Interviewer: What chemical problem does this site pose?

Designer: The target, an XRE family transcriptional regulator from Rothia, presents an isoleucine-rich strand between acidic residues and a loop carrying glycines and charged side chains. A binder has to cover greasy surface while satisfying the polar groups beside it. The structures and the effects on binding that we discuss are all computed, and none is measured.

Interviewer: The target sequence is: MAEVEIIRGLSRAGVAKRYGITAGTISHREKHGHPLPEPDIIIGDGKARSSVGWSPAKYPELDLWNQGVQKSGPKPKK

The starting antibody Fv is: VH: QVQLQESGPGLVKPSETLSVTCTVSGGSVSDSNYLWGWIRQPPGKGLEWIGSILSNGYAFYNPSLKSRVTISVDTSKNQFSLKLSSVTAADTAVYYCARARLLFDYEVPVAIPLGFDHWGQGTLVTVSS VL: DIQMTQSPSTLSASVGDSVTITCRASQSISSLLAWYQQKPGKAPKLLIYKASTLQSGVPSRFSGSGSGTEFTLTISSLQPDDFATYYCQQAAVFPSTFGQGTKLEIK

How do we tell the residues apart?

Designer: HC and LC mark the antibody's heavy and light chains, and residues with neither label belong to the target. Numbering runs sequentially along each chain. Every step is compared with the current lead, at first the starting design.

Interviewer: We begin in CDR-H3, with serine in place of HC Phe104, whose ring lies against Gly44, Asp45 and Gly46. What happens?

Designer: Predicted affinity is about the same, so phenylalanine stays. Serine keeps only Asp45, but HC Ala111 gains a backbone hydrogen bond to Gly44 and HC Ser32 meets Lys47. Those additions may offset the missing ring.

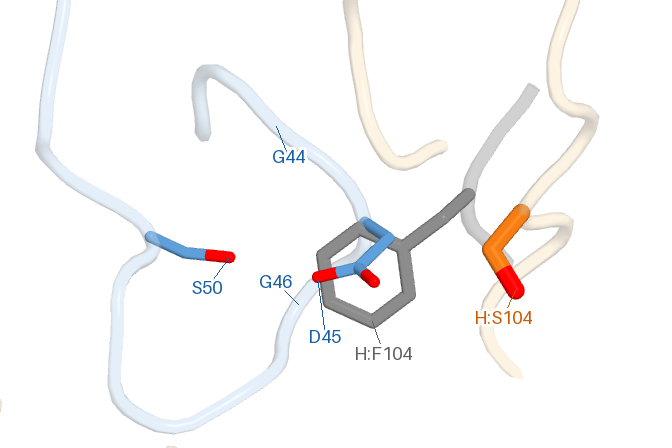
Serine in place of HC Phe104 near Gly44, Asp45 and Gly46, with the old side chain gray, the new one orange and target residues blue. Dashes in these pictures mark polar contacts in a single prediction; the text counts only contacts that most of the models share.

Interviewer: What about threonine in place of HC Pro109, which forms a backbone hydrogen bond with Gly44?

Designer: There is no real predicted change, and proline remains. Threonine makes the same bond, which suggests that the main chain matters more here than the proline ring.

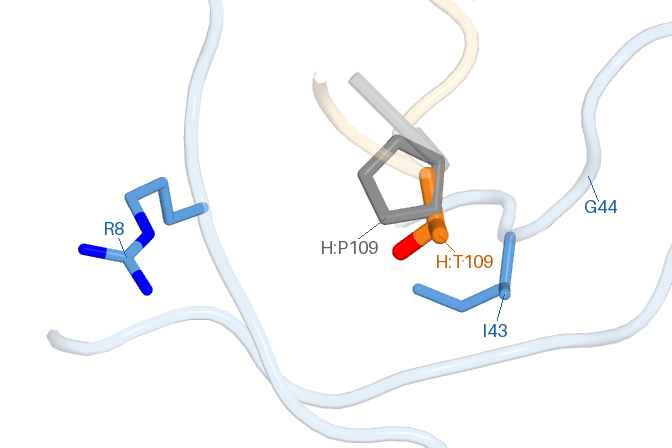
Threonine in place of HC Pro109, shown with Arg8, Ile43 and Gly44.

Interviewer: In CDR-H2, HC Tyr58 rests on Pro39 and Val52. How does phenylalanine in place of Tyr58 fare?

Designer: It is predicted to bind about as tightly, and is not adopted. The ring holds on to Val52 and exchanges Pro39 for Ser51, so the hydroxyl appears dispensable.

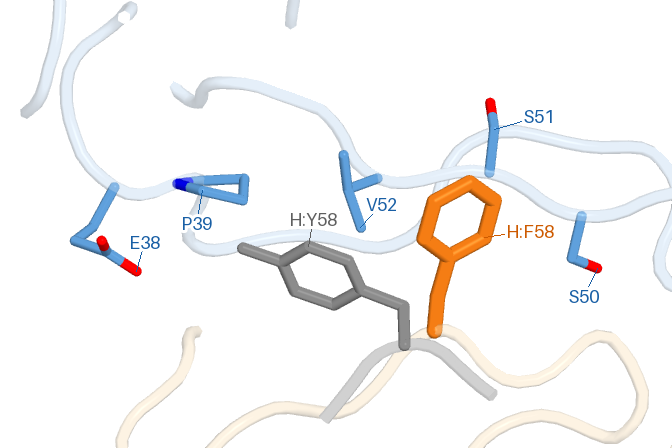
Phenylalanine in place of HC Tyr58, beside Pro39, Ser51 and Val52.

Interviewer: Next is glutamate in place of LC Ser31, a CDR-L1 residue that only grazes Glu3 and Val4.

Designer: Predicted binding holds level, and the current lead stands. Glutamate finds no lasting contact with the target, which probably spares it repulsion from the nearby acids.

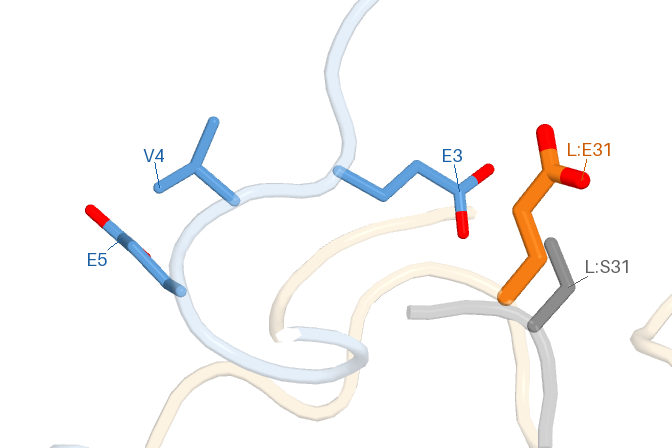
Glutamate in place of LC Ser31, near Glu3, Val4 and Glu5.

Interviewer: HC Ala111, in CDR-H3, sits against Ile42 and shares a backbone hydrogen bond with it. What does serine in place of Ala111 do?

Designer: It leaves predicted affinity much as it is, so alanine stays. Serine preserves both interactions and adds a hydrogen bond to the Gly44 backbone. However, HC Phe104 loses Gly46 and HC Val110 loses Ile41, so the changes may cancel.

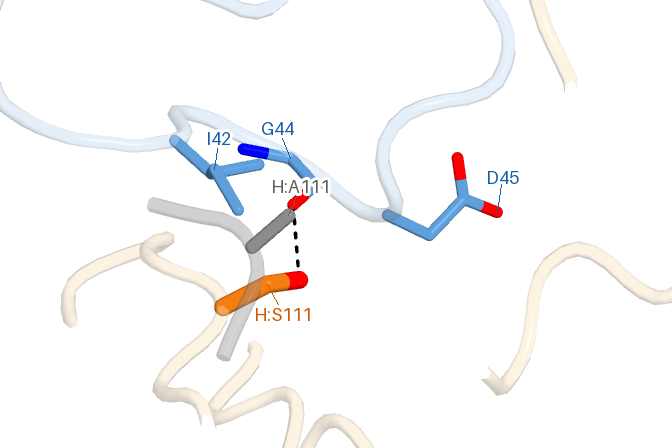
Serine in place of HC Ala111, with Ile42, Gly44 and Asp45.

Interviewer: Back at the edge of Glu3 and Val4, what about lysine in place of LC Ser31?

Designer: The prediction hardly moves, and serine is retained. Lysine could in principle pair with a glutamate, but it settles on no target residue. With neither charge making a difference, this position seems to lie outside the working interface.

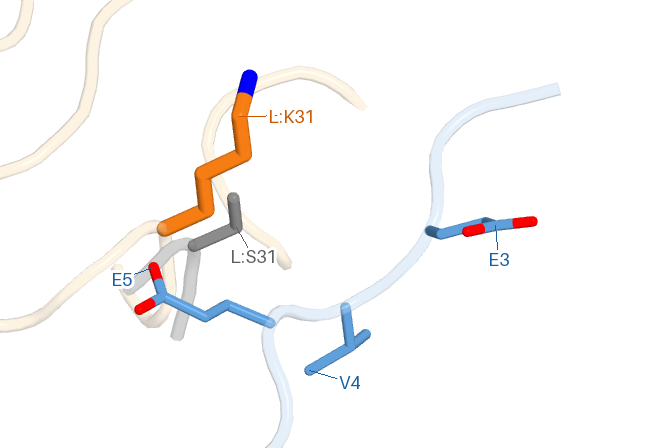
Lysine in place of LC Ser31, near Glu3, Val4 and Glu5.

Interviewer: In CDR-H1 we have methionine in place of HC Leu35, which just brushes Ile42.

Designer: That is neutral for predicted binding and is not carried forward. Methionine brushes Ile42 too, while HC Leu102 comes into contact with it. Exchanging hydrophobic side chains at so marginal a position apparently changes little.

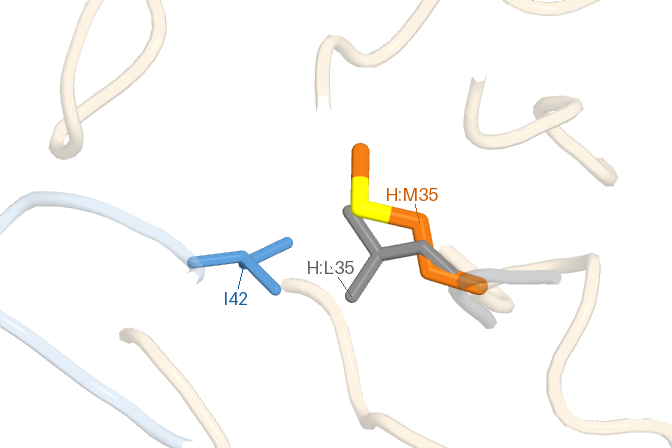
Methionine in place of HC Leu35, next to Ile42.

Interviewer: HC Ser32, in the same CDR, makes faint contact with Ala48 and Ser50. What comes of isoleucine in place of Ser32?

Designer: A predicted gain, and this becomes the current lead. Isoleucine lies against Gly46. Glycine leaves its backbone exposed, so a larger nonpolar side chain can plausibly settle close to the loop and cover surface that serine cannot.

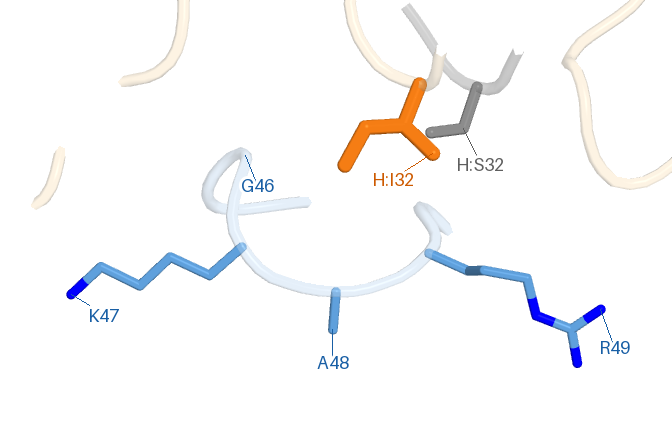
Isoleucine in place of HC Ser32, facing the loop from Gly46 to Arg49.

Interviewer: And leucine in place of HC Ala111, the residue that both touches Ile42 and bonds to its backbone?

Designer: The design is predicted to bind more weakly, so alanine is kept. Leucine maintains the Ile42 interactions and reaches Gly44, but HC Val110 loses Ile7 and Arg8, and HC Ile32 loses Gly46. Since serine is tolerated, the likely trouble is bulk displacing the neighbors.

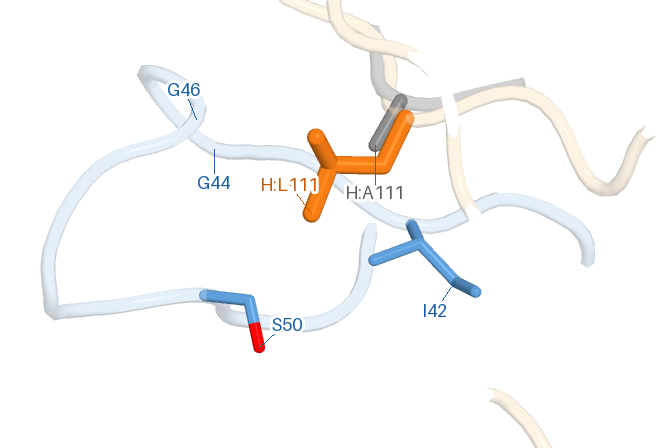
Leucine in place of HC Ala111, among Ile42, Gly44, Gly46 and Ser50.

Interviewer: In the current lead, LC Ser30 of CDR-L1 only skims Ile7. What follows from tryptophan in place of Ser30?

Designer: Predicted affinity is essentially unchanged, and serine remains. The indole does lie against Glu5 and Ile7, and the contacts do not explain why that brings no benefit.

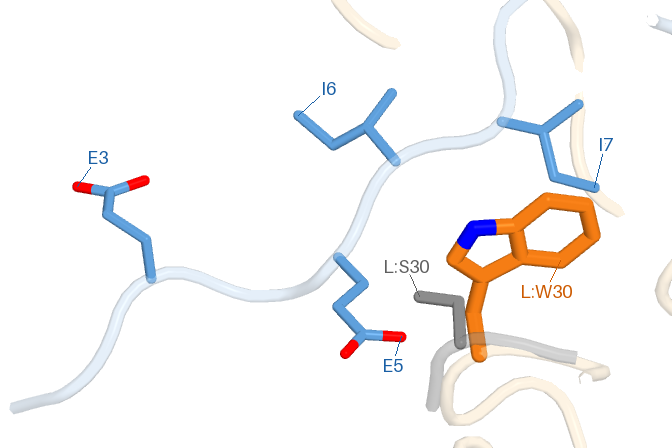
Tryptophan in place of LC Ser30, alongside Glu5, Ile6 and Ile7.

Interviewer: In CDR-L3, LC Ala92 is in light contact with Ile7 and Ile41. What about tryptophan in place of Ala92?

Designer: Predicted affinity increases, and the mutation joins HC Ile32 in the current lead. Tryptophan presses against both isoleucines, and HC Val108 also meets Ile7. The broad ring probably covers a hydrophobic patch that alanine's methyl group can hardly reach.

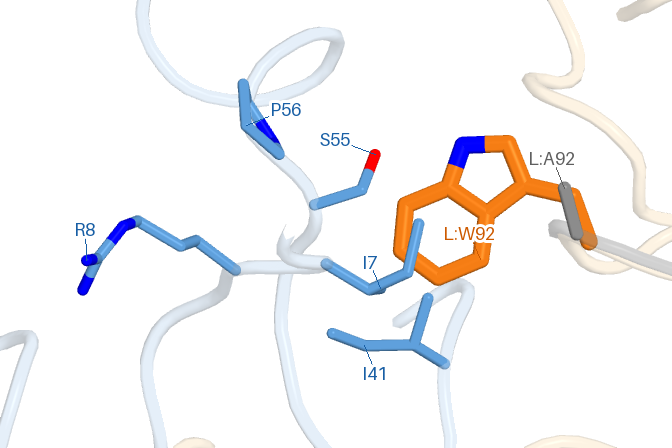
Tryptophan in place of LC Ala92, with Ile7, Ile41 and Ser55.

Interviewer: Now arginine in place of HC Tyr58, the ring over Pro39 and Val52.

Designer: That brings a large predicted loss, so tyrosine stays. Arginine retains only Val52, gains no salt bridge to nearby Glu38, and LC Leu32 loses Ile7. Phenylalanine also gives up Pro39 without penalty, so the likelier cause is replacing an aromatic ring with a flexible, charged side chain on nonpolar surface.

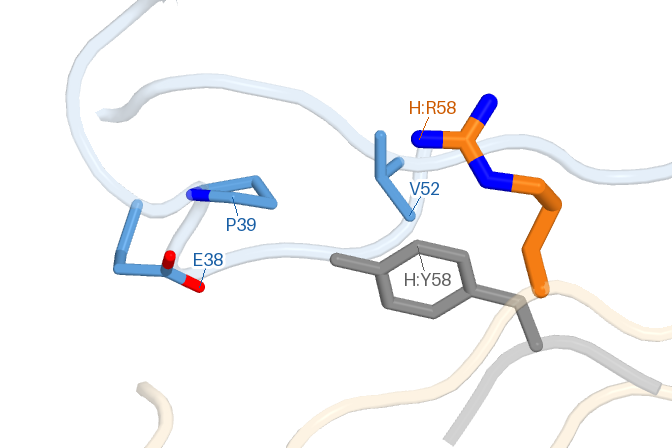
Arginine in place of HC Tyr58, near Glu38, Pro39 and Val52.

Interviewer: HC Val110, in CDR-H3, contacts Ile7, Arg8 and Ile41. Does isoleucine in place of Val110 alter anything?

Designer: Very little in predicted binding, and valine is kept. Isoleucine touches the same residues, while HC Val108 slips off Ile7. Valine seems to fill this space adequately already.

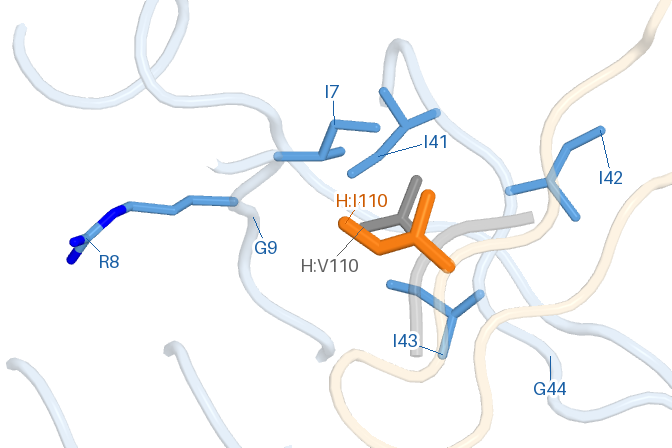
Isoleucine in place of HC Val110, by Ile7, Arg8 and Ile41.

Interviewer: HC Ile32 now lies along Gly46 and Lys47. How does leucine in place of Ile32 compare?

Designer: It is predicted to weaken binding, so isoleucine stays. Leucine touches Ala48 instead of those residues. The two side chains are isomers, which points to shape: isoleucine branches nearer the backbone, and that may suit this loop better.

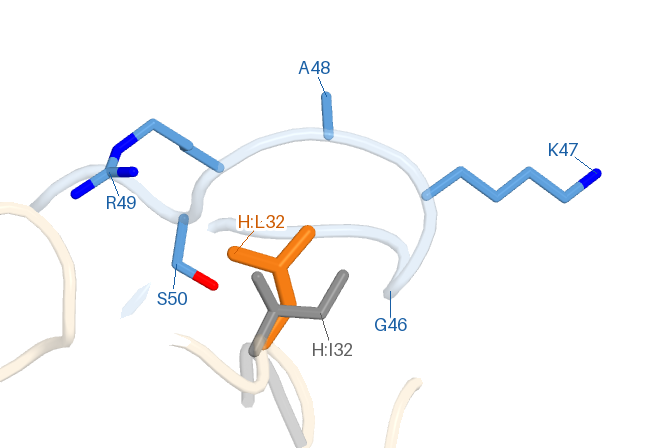
Leucine in place of HC Ile32, beside Gly46, Lys47 and Ala48.

Interviewer: In CDR-H2, HC Leu54 leans on Ile42. What is the result of isoleucine in place of Leu54?

Designer: The design is predicted to bind more tightly and takes over as the current lead. Isoleucine keeps Ile42 and adds Ser50 and Ser51. HC Ser55 now touches Arg49 and hydrogen bonds to the Ser50 backbone, and HC Ile32 reaches Ala48. A better-seated CDR-H2 apparently outweighs HC Leu35 leaving Ile42 and HC Val108 leaving Ile7.

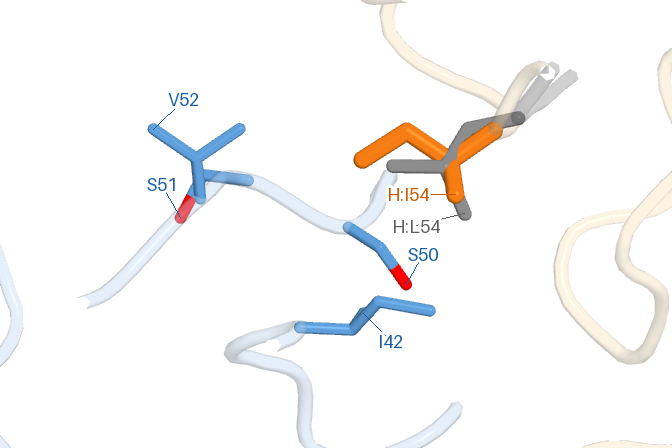
Isoleucine in place of HC Leu54, with Ile42, Ser50, Ser51 and Val52.

Interviewer: What about serine in place of LC Thr53, a CDR-L2 residue with no stable target contact?

Designer: Predicted affinity stays put, as does threonine. Serine makes no contact either, so the missing methyl group presumably goes unnoticed by the target.

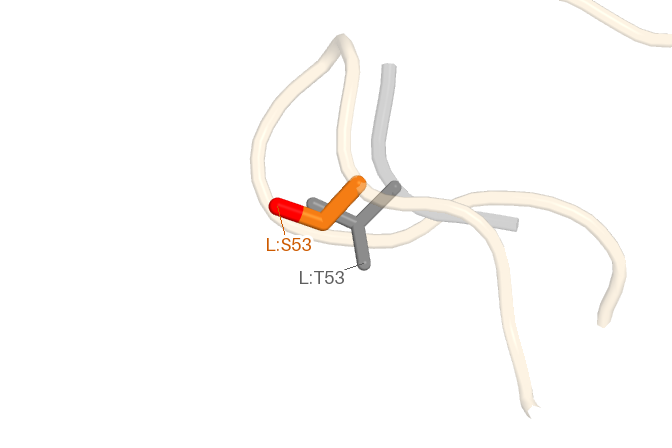
Serine in place of LC Thr53, with no target residue close enough to be drawn.

Interviewer: Then serine in place of HC Pro113, which sits in CDR-H3 and only glances off Ile42.

Designer: Predicted affinity decreases sharply, and proline is retained. Serine has no lasting target contact, and HC Ser55 loses both Arg49 and its bond to Ser50, although HC Leu102 gains Ile42. Proline restricts the backbone, so it may hold CDR-H3 in a shape that supports neighboring loops. Its direct contact alone hardly explains so large an effect.

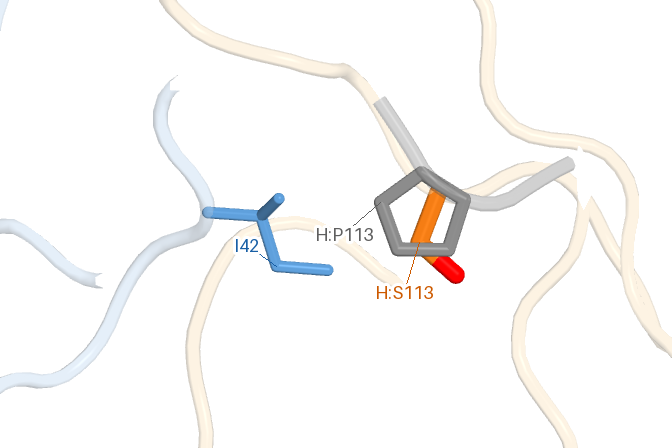
Serine in place of HC Pro113, near Ile42.

Interviewer: HC Ser55 touches Arg49 and bonds to the Ser50 backbone. What does aspartate in place of Ser55 do?

Designer: Predicted binding is comparable, so the current lead is unchanged. Aspartate keeps the backbone bond and adds another hydrogen bond to Ser50, but forms no salt bridge with Arg49. HC Ile32 loses Ala48 and Arg49, and HC Ile54 loses Ser50, which may cancel the benefit.

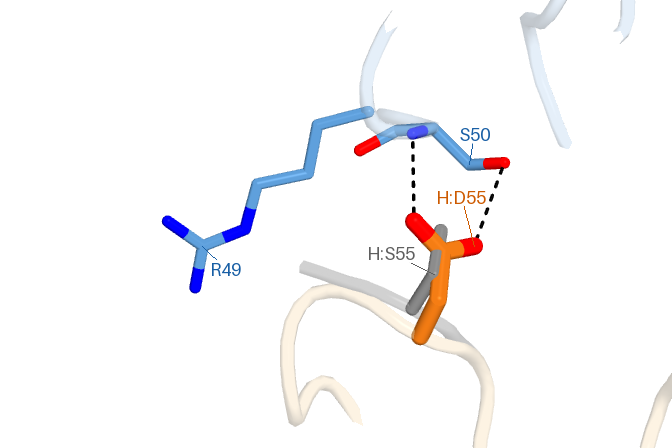
Aspartate in place of HC Ser55, next to Arg49 and Ser50.

Interviewer: Which design comes out best overall?

Designer: The one with isoleucine in place of HC Ser32, isoleucine in place of HC Leu54 and tryptophan in place of LC Ala92. It shows a large predicted gain over the start, and its interface is modelled with confidence.

Its sequence is: VH: QVQLQESGPGLVKPSETLSVTCTVSGGSVSDINYLWGWIRQPPGKGLEWIGSIISNGYAFYNPSLKSRVTISVDTSKNQFSLKLSSVTAADTAVYYCARARLLFDYEVPVAIPLGFDHWGQGTLVTVSS VL: DIQMTQSPSTLSASVGDSVTITCRASQSISSLLAWYQQKPGKAPKLLIYKASTLQSGVPSRFSGSGSGTEFTLTISSLQPDDFATYYCQQAWVFPSTFGQGTKLEIK

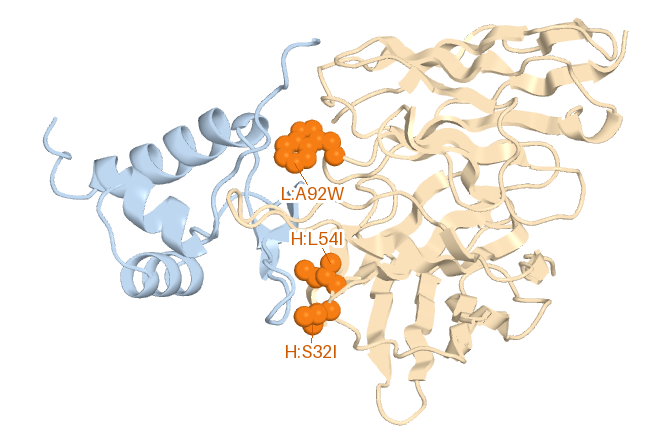
The final complex, with the target pale blue, the binder pale orange and the side chains that differ from the start as orange spheres.

Interviewer: So what does this target want from a binder?

Designer: The predictions favor backbone pairing along the stretch from Asp40 to Gly44, supplied by LC Phe94, HC Ala111 and HC Pro109, with nonpolar side chains fitted around it. LC Trp92 and HC Val110 cover Ile7 and Ile41, while HC Ile54, HC Phe60 and LC Phe94 gather around Ile42. HC Ile32 follows the loop from Gly46 to Arg49. At the margins, HC Ser55 and HC Asn56 bond to the Ser50 backbone and HC Lys66 pairs with Glu38, though those last two antibody residues are never varied.

They also favor isoleucine over leucine at HC 32 and 54, an aromatic ring at HC 58, a small residue at HC 111 and proline at HC 113. The things to avoid are arginine over Val52, bulk at HC 111, and assuming that a residue with little contact is free to change. Extra charge or size at the CDR-L1 rim, and added hydrogen bonds that come at the cost of neighboring contacts, bring no predicted gain.